Researcher: The surface in question on the target, FabZ, is a loop near the N terminus, the helix after it and part of a second helix. The binder is an antibody Fv.

The target sequence is: MNILPRKITDKAVVENLIPQKAPFVMVDSLHAFSSEMITAGLTVTADNLFTDNNNFQESGIIEHMAQSVALHTGYDFFLKEEHAPTGYIGAIKKITIEELPKVGDTLITTVHILQEFMGITLVSVSTKCNGEVIAIGEMKTALA

The starting design is: VH: QVQLQESGPGLVKPSQTLSLTCSFSGFSFKDDNVEVGWIRQPSGKGLEWLAYIAYDDTAEYNPSLKSRLTISKDTSKNQVSLKITSVTAADTAVYFCARPRDYSIDYWGQGTLVTVSS VL: DIQMTQSTSSLSASVGDRVTITCRASQRINHYVAWYQQKPGKAVKLLIYYNFYLYSGVPSRFSGSGSGTDYTLTISSLQQEDFATYFCQQVYTYPWTFGQGTKLEIK

A model of the two together, with the target as the first chain:
């Protein structure tokens, strides 16, 4: 059940919930949160590190997905008033990318926590652009 | 240039319905993050949230007053209206139009005084 | 509902003073506090959101601090234009509720 009654669209607040710093930040908004899910956003800009010739590259989509997972951990620890541990991606599975976003497009990524076991979290990720799913996959993540 | 301006009756008799209108500029309900609503301040007292309405017509009401409150919007006119039924002297206050955003209220109107008196 | 308490209703201070205004929540609010400035005849202004963040255009002499149930607005060097009433607000859960206000007056 989503416990985030309002979206967070202030980039400074969102950036402080993840370990990455400018210019490597690939999330700019938090749309929904629960213990089992997060929805995060990114508006593609021309000066983004992963934008090449008006297109946001596959590596950027994957990084956005990874940072959406990191945002879940960051917000969870923010609510606990604790310091978030360092996290990393252990595996990426079944990633399918149908098309590349363009400058000006807004990505909306939903992460579902499927299973947690012994410090390993299995998640599913789905990215929409303009209402259409353009990327899906699964990731395994771990905390240090 | 975000601006919000309240208009109201100034004086209302007990048991009547109080009607308020907020006209705003510099933003519109087309943004899916936009809400507009009302906060009041009785004389010498603190601020009390009343209601907010979102772009999708979702409304939230202060539970203690919900049975007497109705909030509505007119997207084409950039207006939000509040009605409070069956008013009493306890409803005498300055009424503010407000824009909640990102867990804060970033813009307020200047307020309009409404007095409930027989 | 979460009650927000500003135990001091009025403070006197001089230009250049460091001033602190406190706010206590009836339960933990996880830094979900905003601070506002109110002057007679003027629109209320947002100063601080999420406890730590300065709203755009607000002077850097304003800052927020605190955790759990206890939160503080600090003005590091008071200016003439800072004499006003200050409110805290919890934004953790609906209904969003306000402190009673602290009036900052010229000594």
């Amino acid at each position: 059940m989503n416990i985030l009654p309002r979206k967070i669209t202030d980039k400074a607040v969102v950036e402080n919930l993840i370990p990455q710093k400018a210019p490597f930040v690939m999330v700019d908004s938090l749309h929904a949160f629960s213990s089992e899910m997060i929805t995060a956003g990114l508006t593609v800009t021309a000066d983004n590190l992963f934008t090449d010739n008006n297109n946001f590259q596959e590596s950027g989509i994957i990084e956005h997905m990874a940072q959406s997972v990191a945002l879940h951990t960051g917000y969870d620890f923010f609510l606990k008033e604790e310091h978030a541990p360092t996290g990393y991606i252990g595996a990426i599975k079944k990633i399918t990318i149908e098309e590349l976003p363009k400058v000006g497009d807004t990505l909306i990524t939903t992460v579902h926590i499927l299973q947690e076991f012994m410090g390993i979290t299995l998640v599913s990720v789905s990215t929409k652009c303009n209402g259409e799913v353009i990327a899906i996959g699964e990731m395994k993540t771990a905390l240090a | 240039q975000v601006q919000l301006q309240e208009s109201g009756p100034g004086l209302v008799k007990p048991s009547q319905t109080l009607s308020l209108t907020c006209s705003f500029s510099g933003f519109s309900f087309k943004d899916d993050n936009v809400e507009v609503g009302w906060i009041r301040q009785p004389s010498g007292k603190g601020l009390e949230w009343l209601a907010y309405i979102a772009y999708d017509d979702t409304a939230e009401y202060n539970p203690s007053l919900k049975s007497r409150l109705t909030i509505s919007k007119d997207t084409s006119k950039n207006q939000v209206s509040l009605k409070i039924t069956s008013v009493t002297a306890a409803d005498t206050a300055v009424y503010f139009c407000a824009r909640p955003r990102d867990y804060s209220i970033d813009y307020w109107g200047q307020g309009t005084l409404v007095t409930v008196s027989s | 509902d979460i009650q927000m308490t500003q135990s001091t209703s009025s403070l006197s201070a001089s230009v250049g003073d460091r001033v602190t205004i406190t706010c206590r929540a009836s339960q933990r609010i996880n830094h979900y506090v905003a601070w506002y400035q109110q002057k007679p005849g003027k629109a209320v202004k947002l100063l601080i959101y999420y406890n730590f963040y300065l709203y755009s255009g607000v002077p850097s002499r304003f800052s927020g601090s605190g955790s759990g149930t206890d939160y503080t607005l600090t003005i590091s060097s008071l200016q003439q234009e800072d004499f006003a009433t200050y409110f805290c607000q919890q934004v953790y859960t609906y209904p969003w509720t306000f402190g009673q206000g602290t009036k900052l007056e010229i000594k």

Modeller: Structures and outcomes alike come from computation, not measurement. Numbering is sequential along each chain rather than by an antibody scheme, and residues marked heavy or light are the binder's. The starting design has no reliable placement on FabZ, and each trial mutates the running best.

Researcher: What does light Y32D, in CDR-L1, do?

Modeller: Predicted binding is reduced. An aromatic ring gives way to a short acid, but neither version is placed with confidence, so contacts cannot explain the loss.

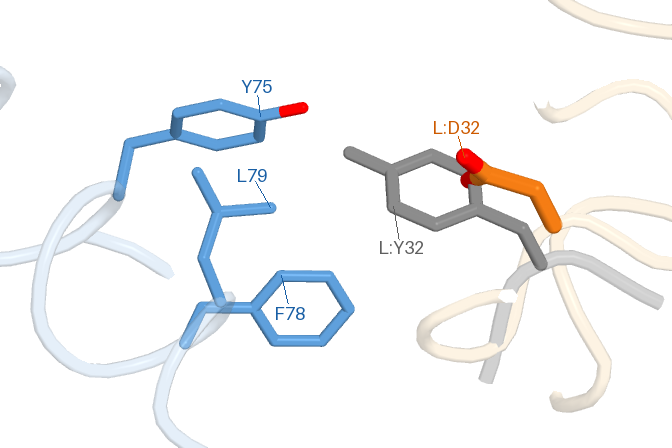
Light Y32D, with the old side chain gray, the new one orange and target Y75, F78 and L79 blue. Each close-up shows one of several predicted models, with close polar atoms joined by dashes; only those that persist from model to model count as bonds in the text.

Researcher: And heavy E35T in CDR-H1 with light W96Q in CDR-L3?

Modeller: The pair is predicted to weaken binding. It removes a charge and a large ring, and with the placement still uncertain, neither can be singled out.

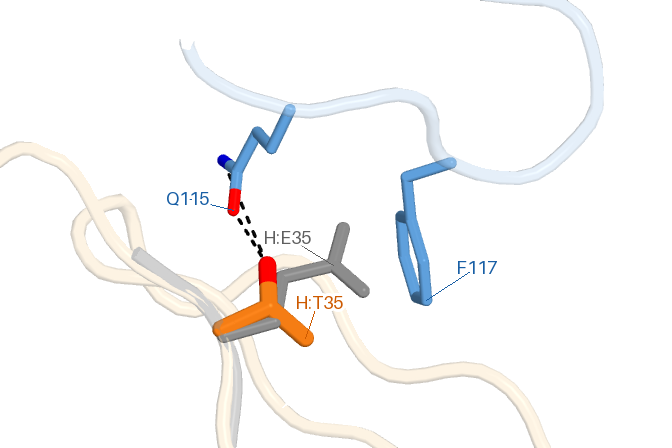
Heavy E35T with target Q115 and F117, the old binder laid onto the new pose.

Researcher: What about heavy Y103R in CDR-H3 with light W96Y?

Modeller: Predicted binding is reduced. Adding a positive charge and shrinking a ring yields no dependable interface to interpret. The starting design remains the running best.

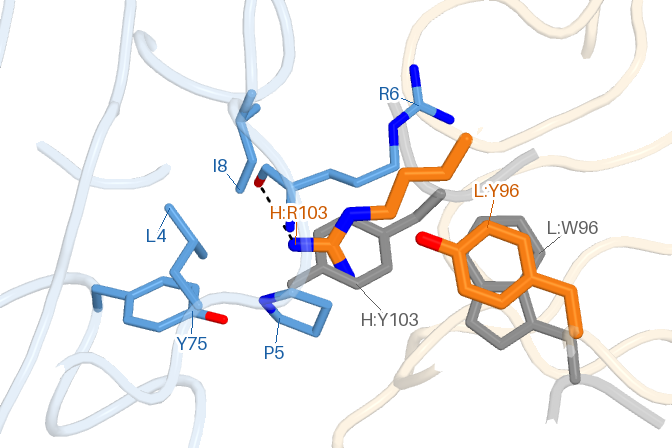
Heavy Y103R and light W96Y with target P5, R6 and I8.

Researcher: How does heavy N33D in CDR-H1 fare with heavy Y103V?

Modeller: Predicted binding is improved, and both mutations enter the running best. The binder now has a defined placement, where heavy D33 forms a salt bridge with target K7, something neutral asparagine cannot do. Heavy V103 makes no consistent target contact, though losing the bulky tyrosine may make room. This trial cannot divide the credit.

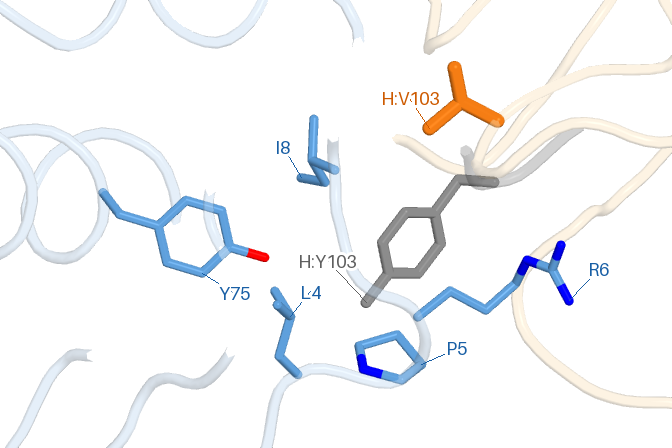
Heavy Y103V with target P5, R6 and I8.

Researcher: What comes of light Y53F, in CDR-L2?

Modeller: Predicted binding is essentially unchanged, so tyrosine stays. Either ring lies against target A12, V13 and N16, but phenylalanine loses the hydrogen bond to N16. New hydrogen bonds may compensate: heavy D102 to the backbone of target D10, light Y32 to target Y75, and the light G68 backbone to target E81.

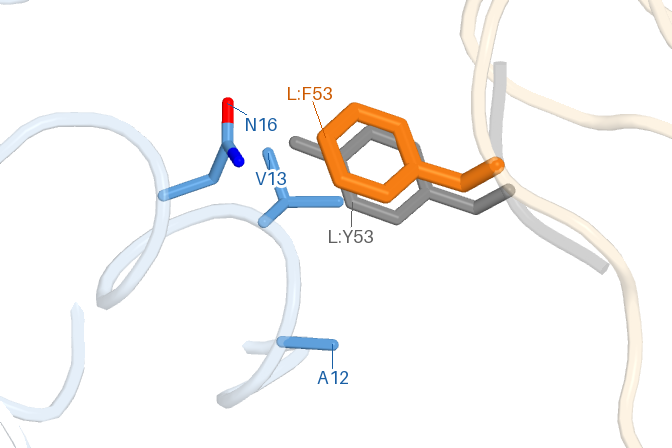
Light Y53F with target A12, V13 and N16.

Researcher: And light W96E?

Modeller: Predicted binding stays about level, and the mutation is not kept. Tryptophan only grazes target R6, while glutamate rests against it and forms a salt bridge. The cost of stripping water from the charges may offset that gain.

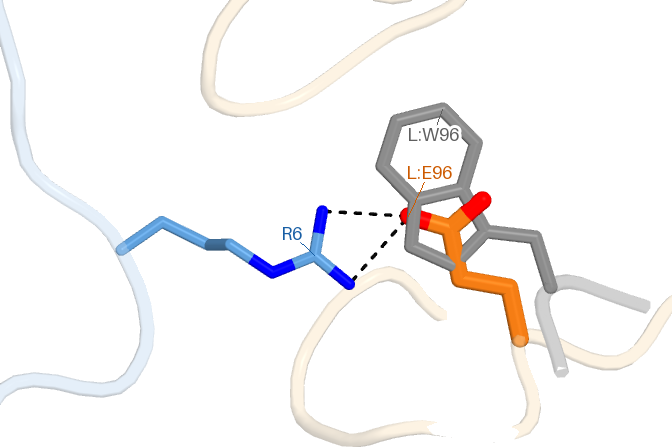
Light W96E with target R6.

Researcher: What happens with heavy D33F and light Y53P?

Modeller: They are predicted to weaken binding greatly, and the placement becomes uncertain. Phenylalanine cannot keep the salt bridge to target K7. Proline constrains the backbone and removes the aromatic ring that covers target A12, V13 and N16. Either could be responsible.

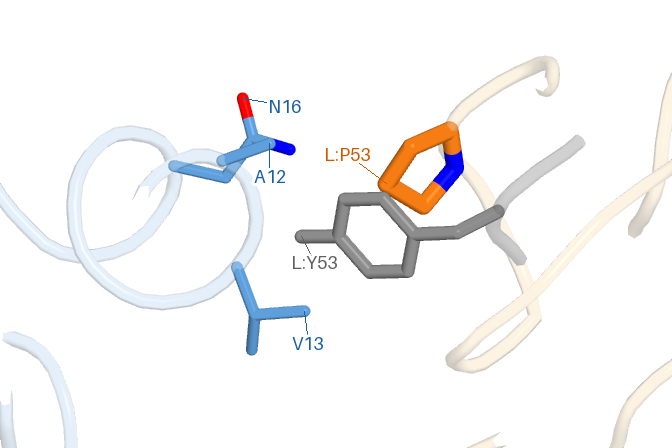
Light Y53P with target A12, V13 and N16.

Researcher: How about light Y32S with the framework mutation light Y49E?

Modeller: Predicted binding is sharply reduced, with no trustworthy pose. In the running best, light Y32 rests on target P5, and light Y49 lies against target D10 and hydrogen bonds to it. Serine probably offers too little surface, and glutamate may repel that aspartate.

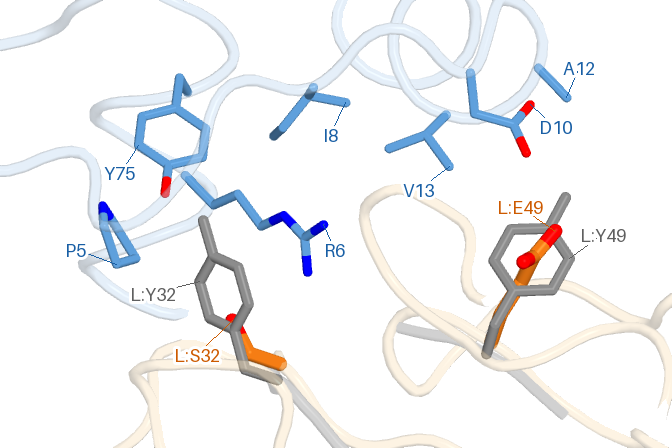
Light Y49E and light Y32S with target P5, R6 and D10.

Researcher: What does heavy R101Y do in CDR-H3?

Modeller: Predicted binding is about the same, so arginine stays. It brushes target R6 and T9, while tyrosine brushes target T9 and D10. Elsewhere, heavy D102 gains a hydrogen bond to the target D10 backbone, light Y32 gains one to target Y75, and heavy V103 meets target R6. However, light F52 leaves target F78 and light Y92 leaves target P5, so the changes plausibly cancel.

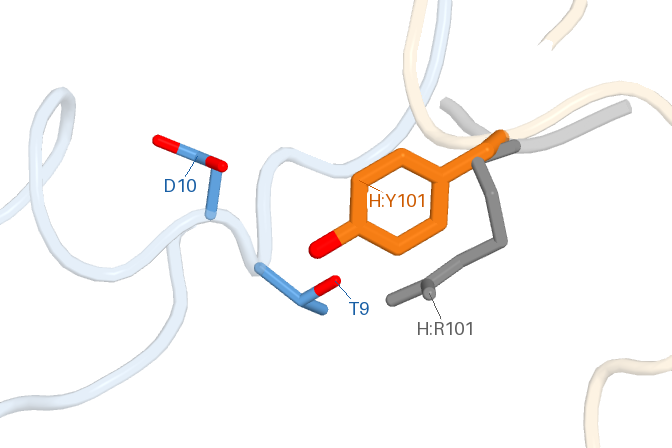
Heavy R101Y with target T9 and D10.

Researcher: And heavy D102N in CDR-H3 with light R28A in CDR-L1?

Modeller: This pair is predicted to weaken binding severely, leaving the pose unresolved. Heavy D102 nestles against target K7 and I8, hydrogen bonds through its backbone to target R6, and bonds to both the side chain and backbone of target T9. Light R28 has no lasting target contact. That suggests the aspartate's charged, hydrogen-accepting group matters, although the trial does not isolate it.

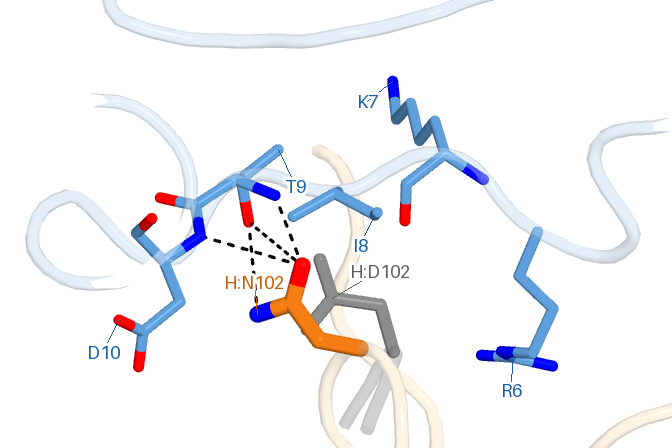
Heavy D102N with target R6, K7, I8 and T9.

Researcher: What about light Y49N with light Y53V?

Modeller: Predicted binding is greatly reduced, and no reliable placement remains. The tyrosines together cover target D10, A12, V13 and N16. The shorter replacements probably cannot span that patch or reach the same hydrogen bond partners.

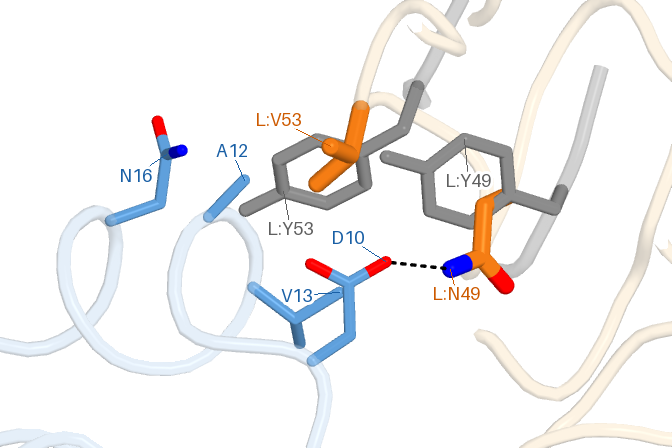
Light Y53V and light Y49N with target D10, A12, V13 and N16.

Researcher: How do light H31Y and light Y32R, neighbours in CDR-L1, fare?

Modeller: They are predicted to weaken binding, and the pose becomes doubtful. Beforehand, light H31 sits against target F78 and E81, and light Y32 against target P5. Arginine may suit that proline less well than a ring, particularly beside the positive target R6 and K7, but either mutation could contribute.

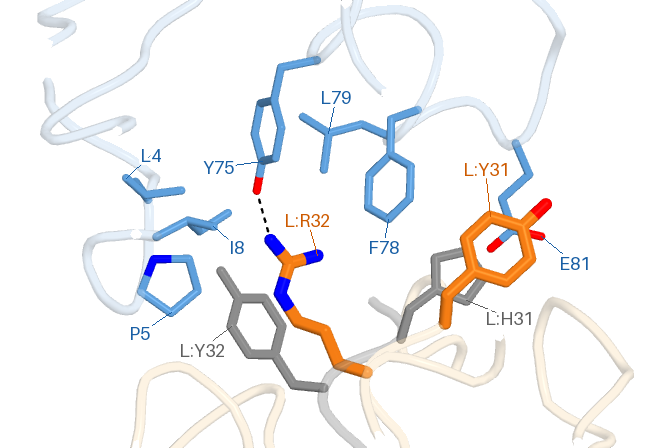
Light Y32R and light H31Y with target P5, F78 and E81.

Researcher: And heavy D102T with light Y49R?

Modeller: Predicted binding falls steeply, with no dependable pose. Threonine probably cannot reproduce the aspartate's hydrogen bonds to target T9. Arginine could in principle pair with target D10, but nothing here shows it replacing the tyrosine's packing and hydrogen bond.

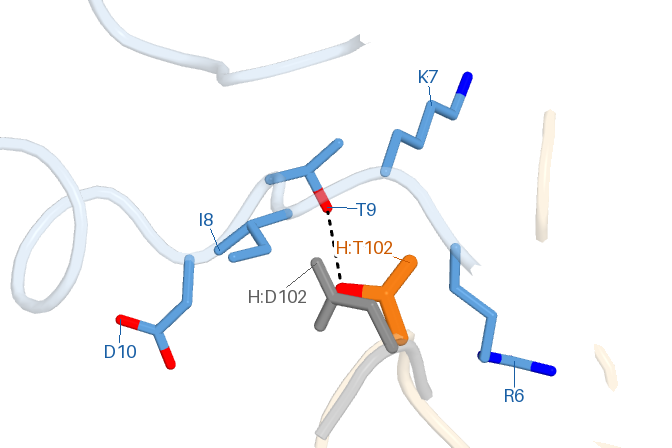
Heavy D102T with target R6, K7, T9 and D10.

Researcher: What comes of heavy E35D with heavy V103I?

Modeller: They are predicted to strengthen binding, and both join the running best. Neither acid at heavy 35 touches the target consistently. Isoleucine, one carbon larger than valine, now just reaches target I8, D10 and V13. It may fill a small gap, or the shorter acid may help indirectly; such faint contacts do not settle it.

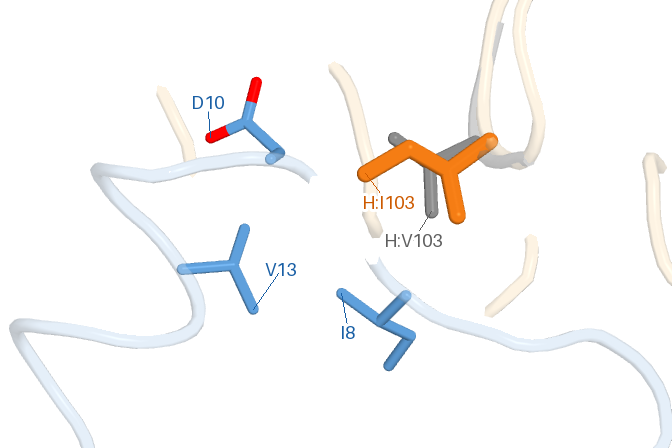
Heavy V103I with target I8, D10 and V13.

Researcher: What does light Y32Q do?

Modeller: Predicted binding is greatly reduced, and the placement is no longer clear. This single mutation isolates the tyrosine resting on target P5. Aromatic faces pack well against proline, which a flexible polar amide probably cannot match. That also fits the trials with aspartate, serine and arginine here.

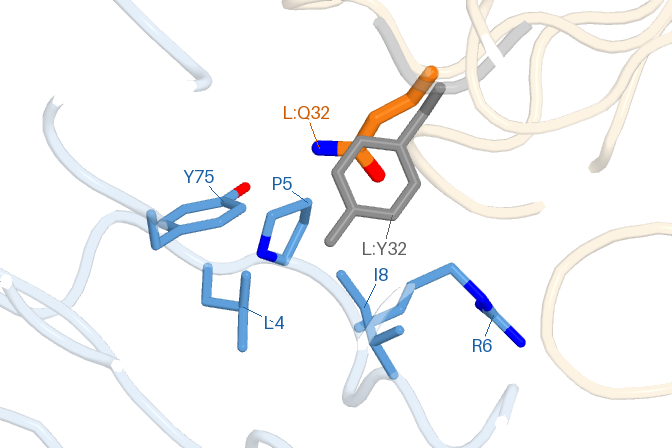
Light Y32Q with target P5, R6 and Y75, the variant laid onto the earlier design's pose.

Researcher: How about light Y53A with light W96Y?

Modeller: The pair is predicted to weaken binding drastically, leaving no credible pose. Alanine removes the ring lying on target A12, V13 and N16, while light W96, which now leans on target R6, becomes smaller. Both positions feature in earlier losses, so the blame remains open.

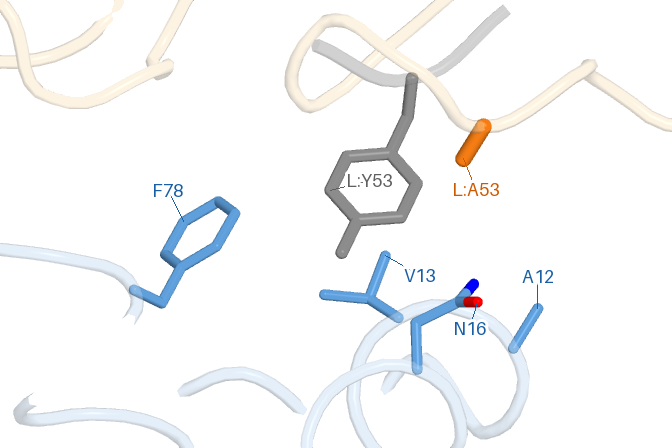
Light Y53A with target A12, V13, N16 and F78.

Researcher: And light H31Y by itself?

Modeller: Predicted binding is greatly improved, making this the running best. Both histidine and tyrosine lie against target F78, and the light V91 backbone gains a hydrogen bond to target R6. The larger ring may fit the phenylalanine better and settle the light chain. The earlier loss alongside light Y32R therefore probably comes from the arginine, though the heavy chain also differs between those trials.

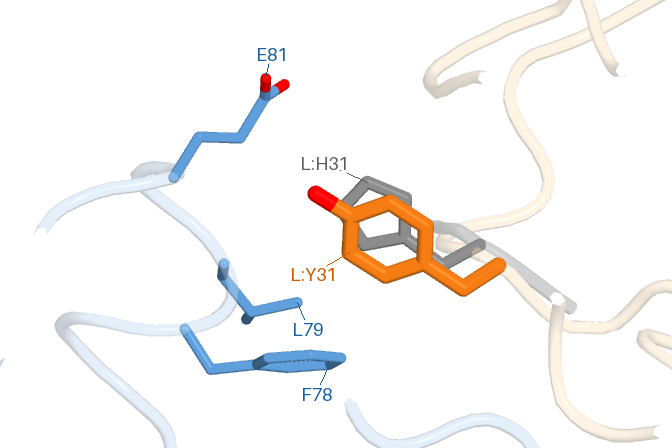
Light H31Y with target F78, L79 and E81.

Researcher: Which design is best overall?

Modeller: The one carrying heavy N33D, heavy E35D, heavy Y103I and light H31Y. Its predicted binding is far stronger than the start's, and its modelled interface is moderately confident.

Its sequence is: VH: QVQLQESGPGLVKPSQTLSLTCSFSGFSFKDDDVDVGWIRQPSGKGLEWLAYIAYDDTAEYNPSLKSRLTISKDTSKNQVSLKITSVTAADTAVYFCARPRDISIDYWGQGTLVTVSS VL: DIQMTQSTSSLSASVGDRVTITCRASQRINYYVAWYQQKPGKAVKLLIYYNFYLYSGVPSRFSGSGSGTDYTLTISSLQQEDFATYFCQQVYTYPWTFGQGTKLEIK

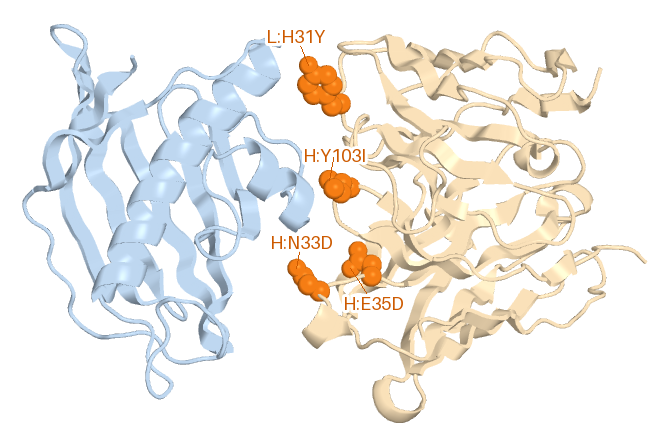
The whole final complex, with the target pale blue, the binder pale orange and side chains that differ from the start as orange spheres.

Researcher: What does this target want from a binder?

Modeller: Along the target's loop, the predictions favor acids at heavy 33, for a salt bridge to target K7, and at heavy 102, for hydrogen bonds to target T9. They lean toward a medium aliphatic side chain at heavy 103, where isoleucine finally packs against target I8. All three preferences rest on paired mutations.

On the light chain, they favor a broad aromatic surface. Light Y32 and Y92 cover target P5, light Y49 holds target D10, and light Y53 lies over target A12 and V13, where phenylalanine serves about equally. Light Y31, Y50 and F52 gather around target F78. Light W96 meets target R6, with glutamate tolerated in an earlier design. The clearest evidence is for tyrosine at light 31 and 32, whereas light 50, 52 and 92 are never varied.

The predictions argue against polar or charged replacements for the ring at light 32 and, from paired trials, against removing the aromatic rings at light 49 and 53 or replacing heavy D102, even with asparagine.